# Pairing a minibinder with the strands of a bacterial cytoskeletal protein

An exposed β-strand poses a particular chemical problem. Its backbone offers hydrogen bonds to almost any partner strand, so a binder must use its side chains to select one alignment while accommodating greasy and charged neighbours. The target here, a bacterial polymer-forming cytoskeletal protein, presented strands in which valine, isoleucine and phenylalanine lay among lysine and arginine.

Target sequence: MSMSPEEKKPVTETSLTKALSRLGQNLIIDGTISGSDDLELAGNFSGKIDLPLHDLSIQKTARVKAEIKAKNVFIHGELDGKLQAERVVIGETGRFSGELIASKVSIQNGARFKGQIKISKDYQP

Starting minibinder, 77 residues: GRVVRIPGLTASFDPARDTLNLEIPPNAFSEHRELDPIVLAPDGLYVVRAYDANDRLVLEFRFDADGRLLDIREYDN

Predicted starting complex, target first:
Amino acid sequence: MSMSPEEKKPVTETSLTKALSRLGQNLIIDGTISGSDDLELAGNFSGKIDLPLHDLSIQKTARVKAEIKAKNVFIHGELDGKLQAERVVIGETGRFSGELIASKVSIQNGARFKGQIKISKDYQP
Amino acid sequence: GRVVRIPGLTASFDPARDTLNLEIPPNAFSEHRELDPIVLAPDGLYVVRAYDANDRLVLEFRFDADGRLLDIREYDN
């Protein structure tokens, strides 16, 4: 018997609704990432990330220097650069430096932030 | 709300670019904080409000018309 069958549905009509890519902590990447997956990034990355309709999670081990556009961004590692998102959460281990434009910005206890924030007004779609 | 000091935290607002300049050292907040968009209050000040995980107002950063931080007010929960 597998774990919770209702939570692990077959790949038929009830398969997962969103795909997830994972880049491990031993990768060093310089370039551009774009596409339609949610992304977990644990390694070193420099460049641009363009996932405007999908989520980005910067894991605790990650060191990222990039221009980023994503829907929801969760920062548990180090991020330096320019970030445009609908929602940003800077977690307990997260460190952000640079420019941030978002509709919502959540800063958890332990997070470090240094830079500029522009928070969009809710009445502008 | 009570005026407070938060050691190591700095803040200012740039009205021309509609941007908040902010430095938050670790453990500056005791709990989670969610920031709302800056607003121009009826008294002509710029205000950034911060809420806890239960959507209760906890902090209010108030800036003058030039964007200089006037005070930080803390609200009890």

At the start, binder strand 2 paired with target Phe113, Gly115 and Ile117, and binder strand 3 with target Val105 and Ile107. Below, residues belong to the binder unless assigned to the target.

All structures and effects on binding were computed, and none was measured in a laboratory. Each step made one or more replacements in the current lead, the best design up to that point.

## Strand 3 and the loop before it

Step 1, Arg33Lys, left predicted affinity for the target about as it was. Either residue in this strand 3 position made a backbone hydrogen bond with target Ile107, and lysine preserved a long, positively charged side chain. The starting design remained the current lead.

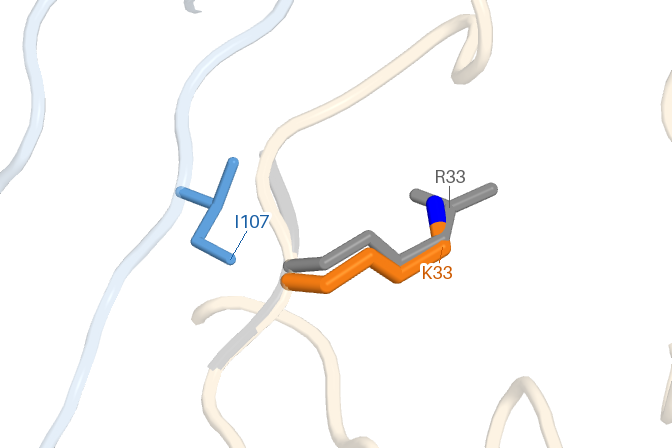
Arg33Lys beside target Ile107, with the old side chain gray, the new one orange and target residues blue. Dashes in these pictures mark polar contacts in a single prediction; some don't hold up in repeat predictions, and the text doesn't count them.

In step 2, the binder with Glu34Trp was predicted to be comparable to the current lead. A salt bridge from strand 3 to target Lys104 gave way to packing against target Arg87, Lys104, Val105 and Ser106, while Ile24 lost its packing with target Phe113. The broad indole ring may have repaid those losses, but it was not kept.

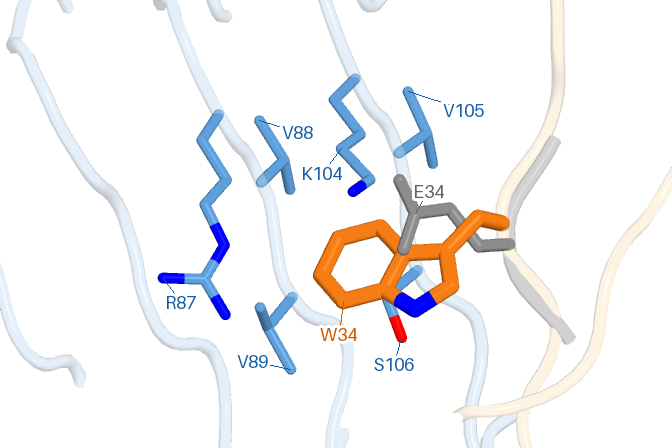
Glu34Trp with target Arg87, Lys104, Val105 and Ser106.

With Glu31Gly in step 3, predicted binding went up sharply. This loop residue had only grazed target Ile107 and Asn109, and glycine grazed these and target Gln108, so contacts did not explain the gain. Glycine permits backbone angles that other residues resist and may have eased the approach to strand 3. This design became the current lead.

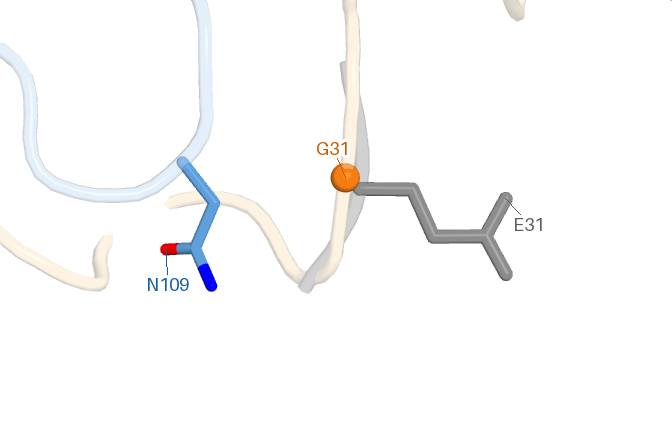
Glu31Gly near target Asn109.

## The two pairing strands and positions beyond them

When the binder acquired Thr19Ile/Val58Ala in step 4, the modelled complex became more stable. On strand 2, Thr19 had rested against target Lys118, whereas Ile19, also β-branched but nonpolar, lay against target Gln116. Glu34 gained a hydrogen bond to target Ser106. Position 58, on strand 6, had no lasting target contact in either form. Both replacements entered the current lead, their separate contributions unresolved.

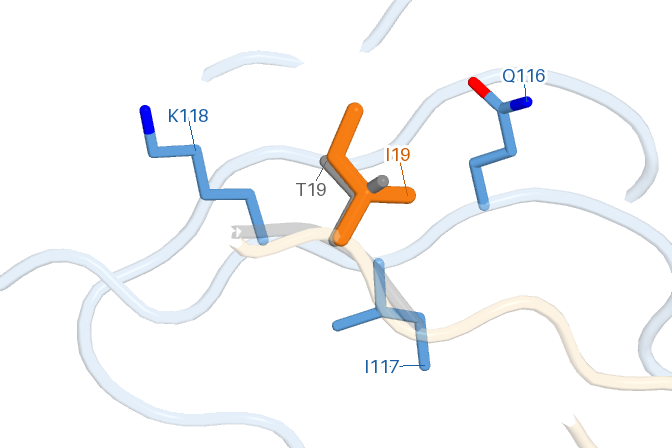
Thr19Ile with target Gln116, Ile117 and Lys118.

Carrying His32Asp/Asp71Glu in step 5, the binder was expected to hold the target much like the current lead. In the loop, His32 had brushed target Ser106, Ile107 and Gln108; aspartate packed against target Gln108 and hydrogen-bonded to the backbone of target Asn109. However, Phe29 lost its packing with target Ile107, perhaps cancelling the benefit. Position 71, on strand 7, made no steady contact with the target. Neither replacement was retained.

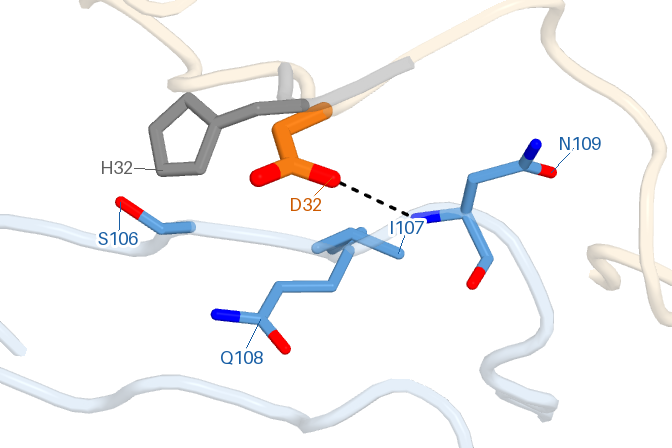
His32Asp with target Ser106, Ile107, Gln108 and Asn109.

Step 6, Arg33Tyr, greatly weakened predicted affinity and was discarded. The backbone bond to target Ile107 survived, leaving no explanation in the contacts. Since lysine had been tolerated, positive charge or flexibility may have mattered here.

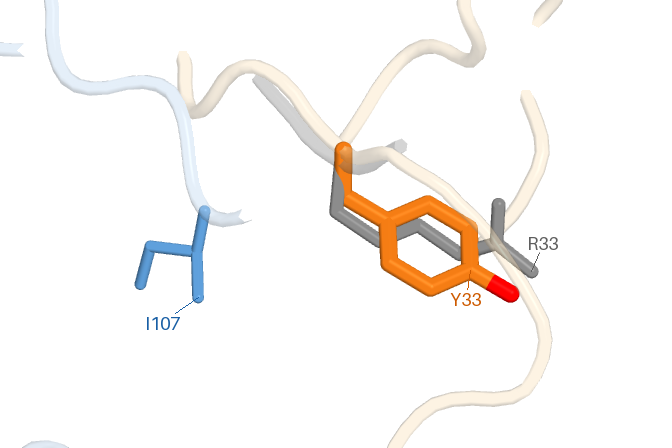
Arg33Tyr beside target Ile107.

In step 7, His32Asp/Leu45Arg gave a binder computed to be on a par with the current lead, which stayed in place. Asp32 again engaged target Gln108 and the backbone of target Asn109, and Phe29 again gave up target Ile107. Neither leucine nor arginine at position 45, on strand 5, consistently reached the target. The repeated pattern suggested an even trade within the loop.

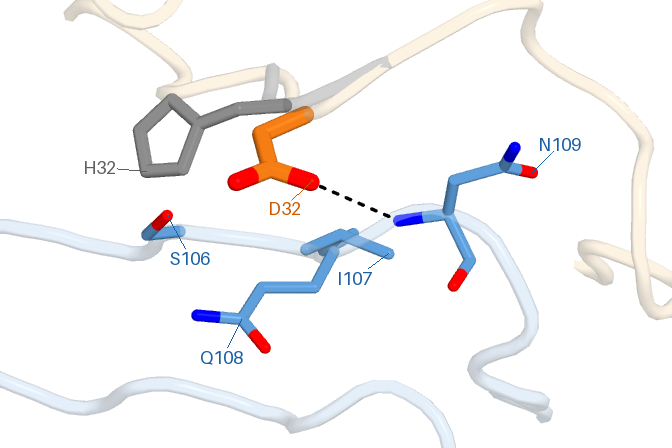
His32Asp alongside target residues Ser106 through Asn109.

With Leu20Lys in step 8, predicted binding fell steeply. Leu20 had made a backbone hydrogen bond with target Ile117, but lysine instead leaned on target Gln116. Ile19 took over that bond, Asn21 paired with target Gly115, and Asp18 met target Lys118. Meanwhile, Ile19 and Asn21 lost their contacts with target Gln116, as did Glu23 with target Lys114. Part of strand 2 had apparently slipped in register, possibly to keep a charge out of nonpolar surroundings. Leucine stayed.

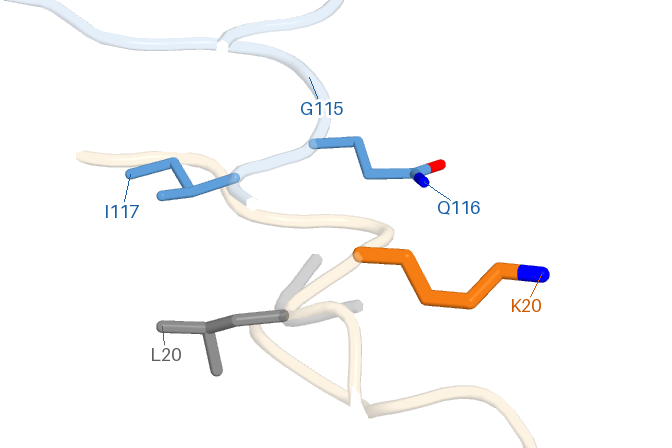
Leu20Lys with target Gly115, Gln116 and Ile117.

## Strands 4 and 7

After Leu40Glu/Arg73Tyr in step 9, the modelled complex was about as stable as before. Position 40 on strand 4 and position 73 on strand 7 lacked persistent target contacts before and after, which may explain why their changes in charge mattered little. Phe29 lost its packing against target Ile107 at no evident cost. The pair was not carried forward.

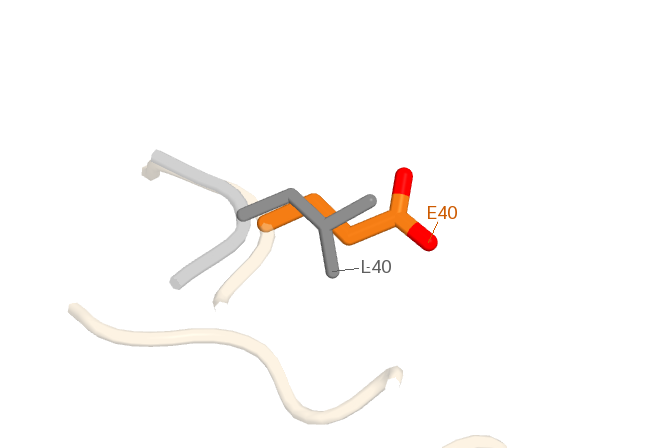
Leu40Glu, with no target residue near enough to draw.

With Arg73Tyr alone in step 10, the binder was predicted to bind about as tightly as the current lead. Neither side chain steadily engaged the target, and the result implied that Leu40Glu had also been roughly neutral. The current lead was unchanged.

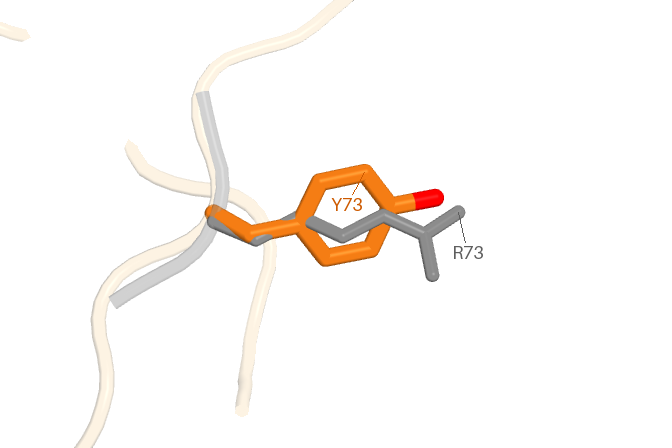
Arg73Tyr, with no target residue within drawing distance.

## From strand 2 through strand 3 and its flanking loops

Step 11, Leu20Gln, left computed affinity essentially unchanged and was not adopted. Glutamine preserved the backbone bond to target Ile117 and also packed against that residue, as Leu22 now did. Asp18 reached target Lys118, while Glu34 lost its hydrogen bond to target Ser106. A neutral polar side chain thus fitted here, suggesting that lysine's difficulty lay in its charge or length.

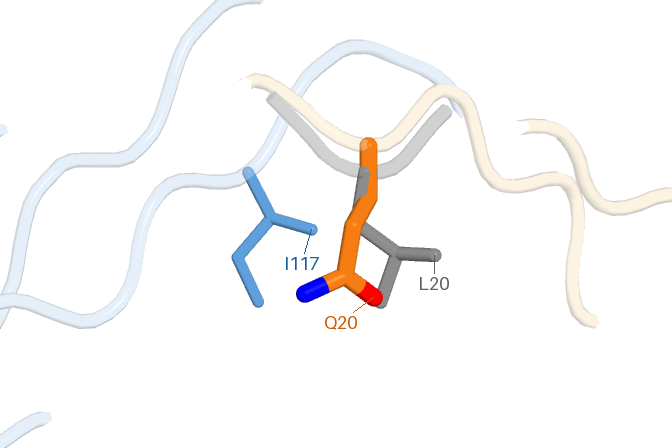
Leu20Gln beside target Ile117.

In step 12, Pro26Asp/Arg33Phe made a far weaker predicted binder than the current lead. Pro26, in the loop, had rested on target Arg112; aspartate kept that contact and formed salt bridges with target Arg95 and Arg112. Phe33 retained the backbone bond to target Ile107. Gly31 gained a backbone bond with target Asn109 and His32 packed against target Gln108, but Phe29 came away from target Ile107. Attractive new contacts did not save the pair, which was dropped. Step 6 made the aromatic residue at position 33 a suspect, though neither replacement was tested alone.

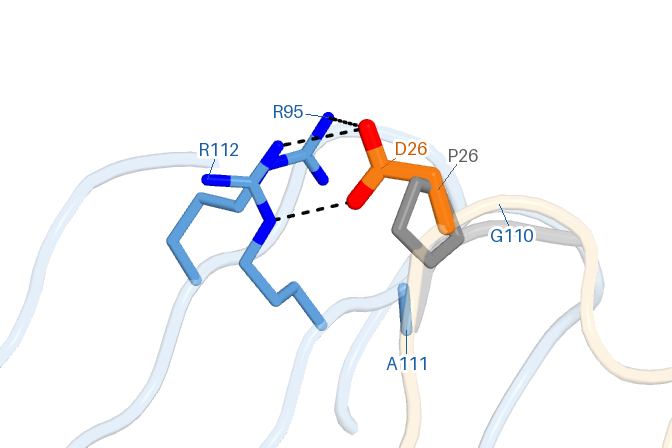
Pro26Asp with target Arg95, Gly110, Ala111 and Arg112.

With Ile19Thr/Arg33Leu in step 13, predicted binding dropped a long way. Threonine moved the contact at position 19 from target Gln116 back to target Lys118. Leu33 kept the backbone bond to target Ile107, and Gly31 added one to target Asn109. These shifts did not account for so large a loss; removing arginine, partly undoing step 4, or both could have contributed. The current lead stood.

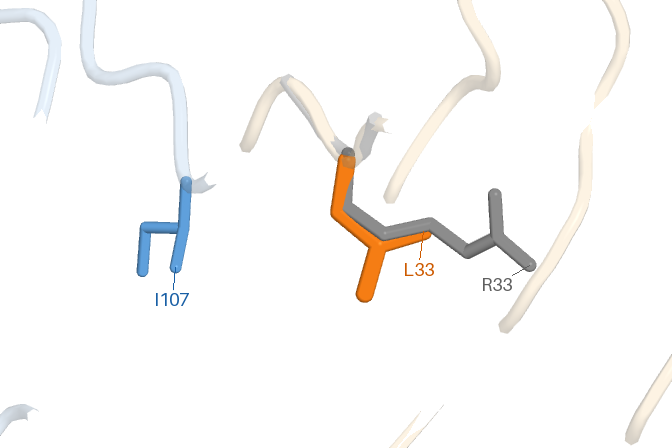
Arg33Leu beside target Ile107.

Once the binder took on Ile24Asn/His32Glu in step 14, the complex had much the same computed stability. On strand 2, Asn24 kept the backbone bond with target Phe113 but exchanged packing on that residue for a hydrogen bond to the backbone of target Ala111. Glu32 went beyond histidine's glancing contacts, lying against target Gln108 and hydrogen-bonding to target Ser106, which Glu34 released. Leu20 gained packing with target Ile117. Gains and losses seemingly balanced, and the pair was set aside.

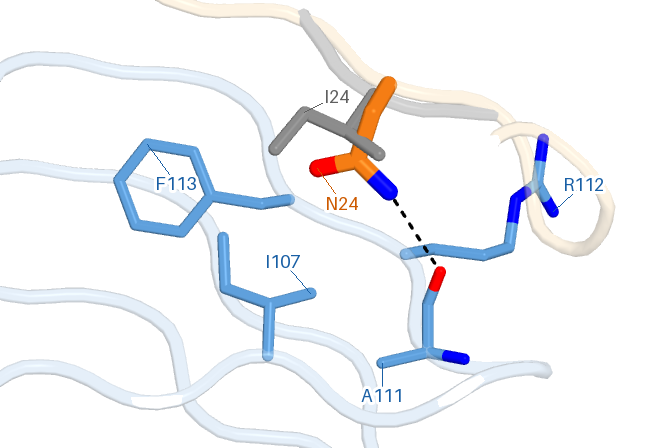
Ile24Asn with target Ile107, Ala111, Arg112 and Phe113.

Bearing Pro37Leu in step 15, the binder was expected to hold the target much more loosely. Proline, in the loop after strand 3, had sat against target Ile119; leucine only skimmed target Val105, Ile107, Ile117 and Ile119. Arg33 lost its backbone bond to target Ile107, and Leu35 switched to that partner from target Val105. New packing of Leu20 with target Ile117 and Glu34 with target Ser106 did not compensate. Proline's rigid ring may have helped hold strand 3 in register, and it was retained.

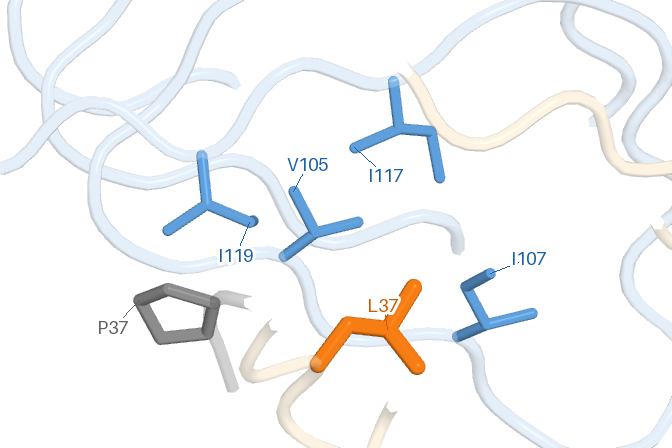
Pro37Leu, with the old binder laid onto the new pose, near target Val105, Ile107, Ile117 and Ile119.

Step 16, Ile19Thr/Arg33Tyr, severely weakened predicted affinity and was rejected. Thr19 again traded target Gln116 for target Lys118, and Tyr33 kept the backbone bond to target Ile107. Gly31 bonded to the backbone of target Asn109, and His32 settled against target Gln108. The contacts offered no clear cause, but Arg33Tyr alone had already produced a large loss.

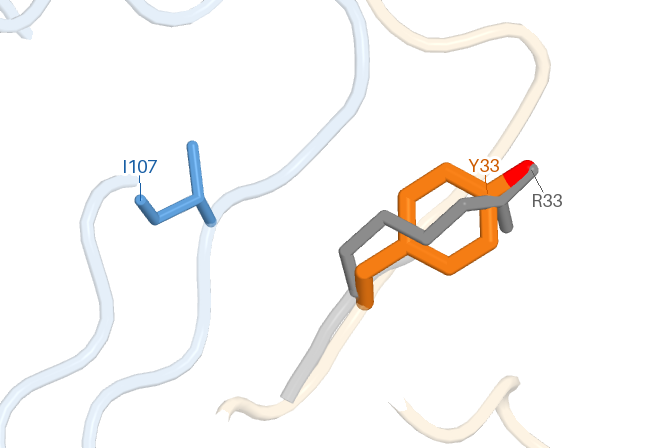
Arg33Tyr next to target Ile107.

In step 17, the binder with Pro37Asn was predicted to be weaker than the current lead and was not kept. Asparagine made only faint contact with target Ile119, and Phe29 lost its packing against target Ile107. Since both a polar and a greasy substitute had fallen short, proline's shape probably mattered more than hydrophobicity alone.

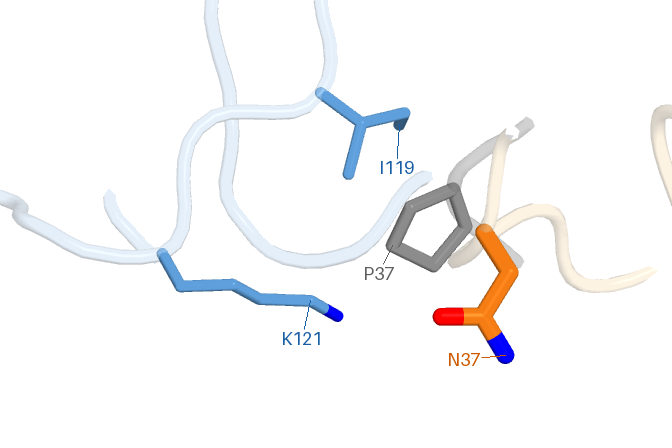
Pro37Asn with target Ile119 and Lys121.

## The whole interface

The best design emerged from step 4 and carried Thr19Ile/Glu31Gly/Val58Ala. It was predicted to bind far better than the start, and its interface was modelled with confidence.

Final sequence: GRVVRIPGLTASFDPARDILNLEIPPNAFSGHRELDPIVLAPDGLYVVRAYDANDRLALEFRFDADGRLLDIREYDN

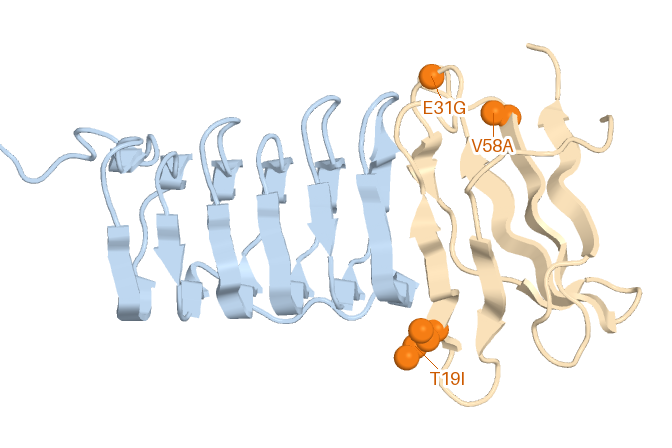
The final complex, with the target pale blue, the binder pale orange and side chains that differ from the start as orange spheres.

The predictions favored two binder strands held in register. Leu20, Leu22 and Ile24 paired with the backbone of target Ile117, Gly115 and Phe113, while Arg33 and Leu35 paired with target Ile107 and Val105. Around them, Ile19 and Asn21 engaged target Gln116, Glu34 met target Lys104 and Ser106, and Pro37 rested on target Ile119.

Among side chains, they favored glycine at binder position 31, a long cationic residue at 33, proline at 37 and an uncharged residue at 20. Isoleucine at 19 was favored together with alanine at 58. Positions 24 and 32 tolerated the polar alternatives tried, and 34 accepted tryptophan, all without gain. The choices to avoid were lysine at 20, leucine or asparagine at 37, and tyrosine at 33, where phenylalanine and leucine were also suspect.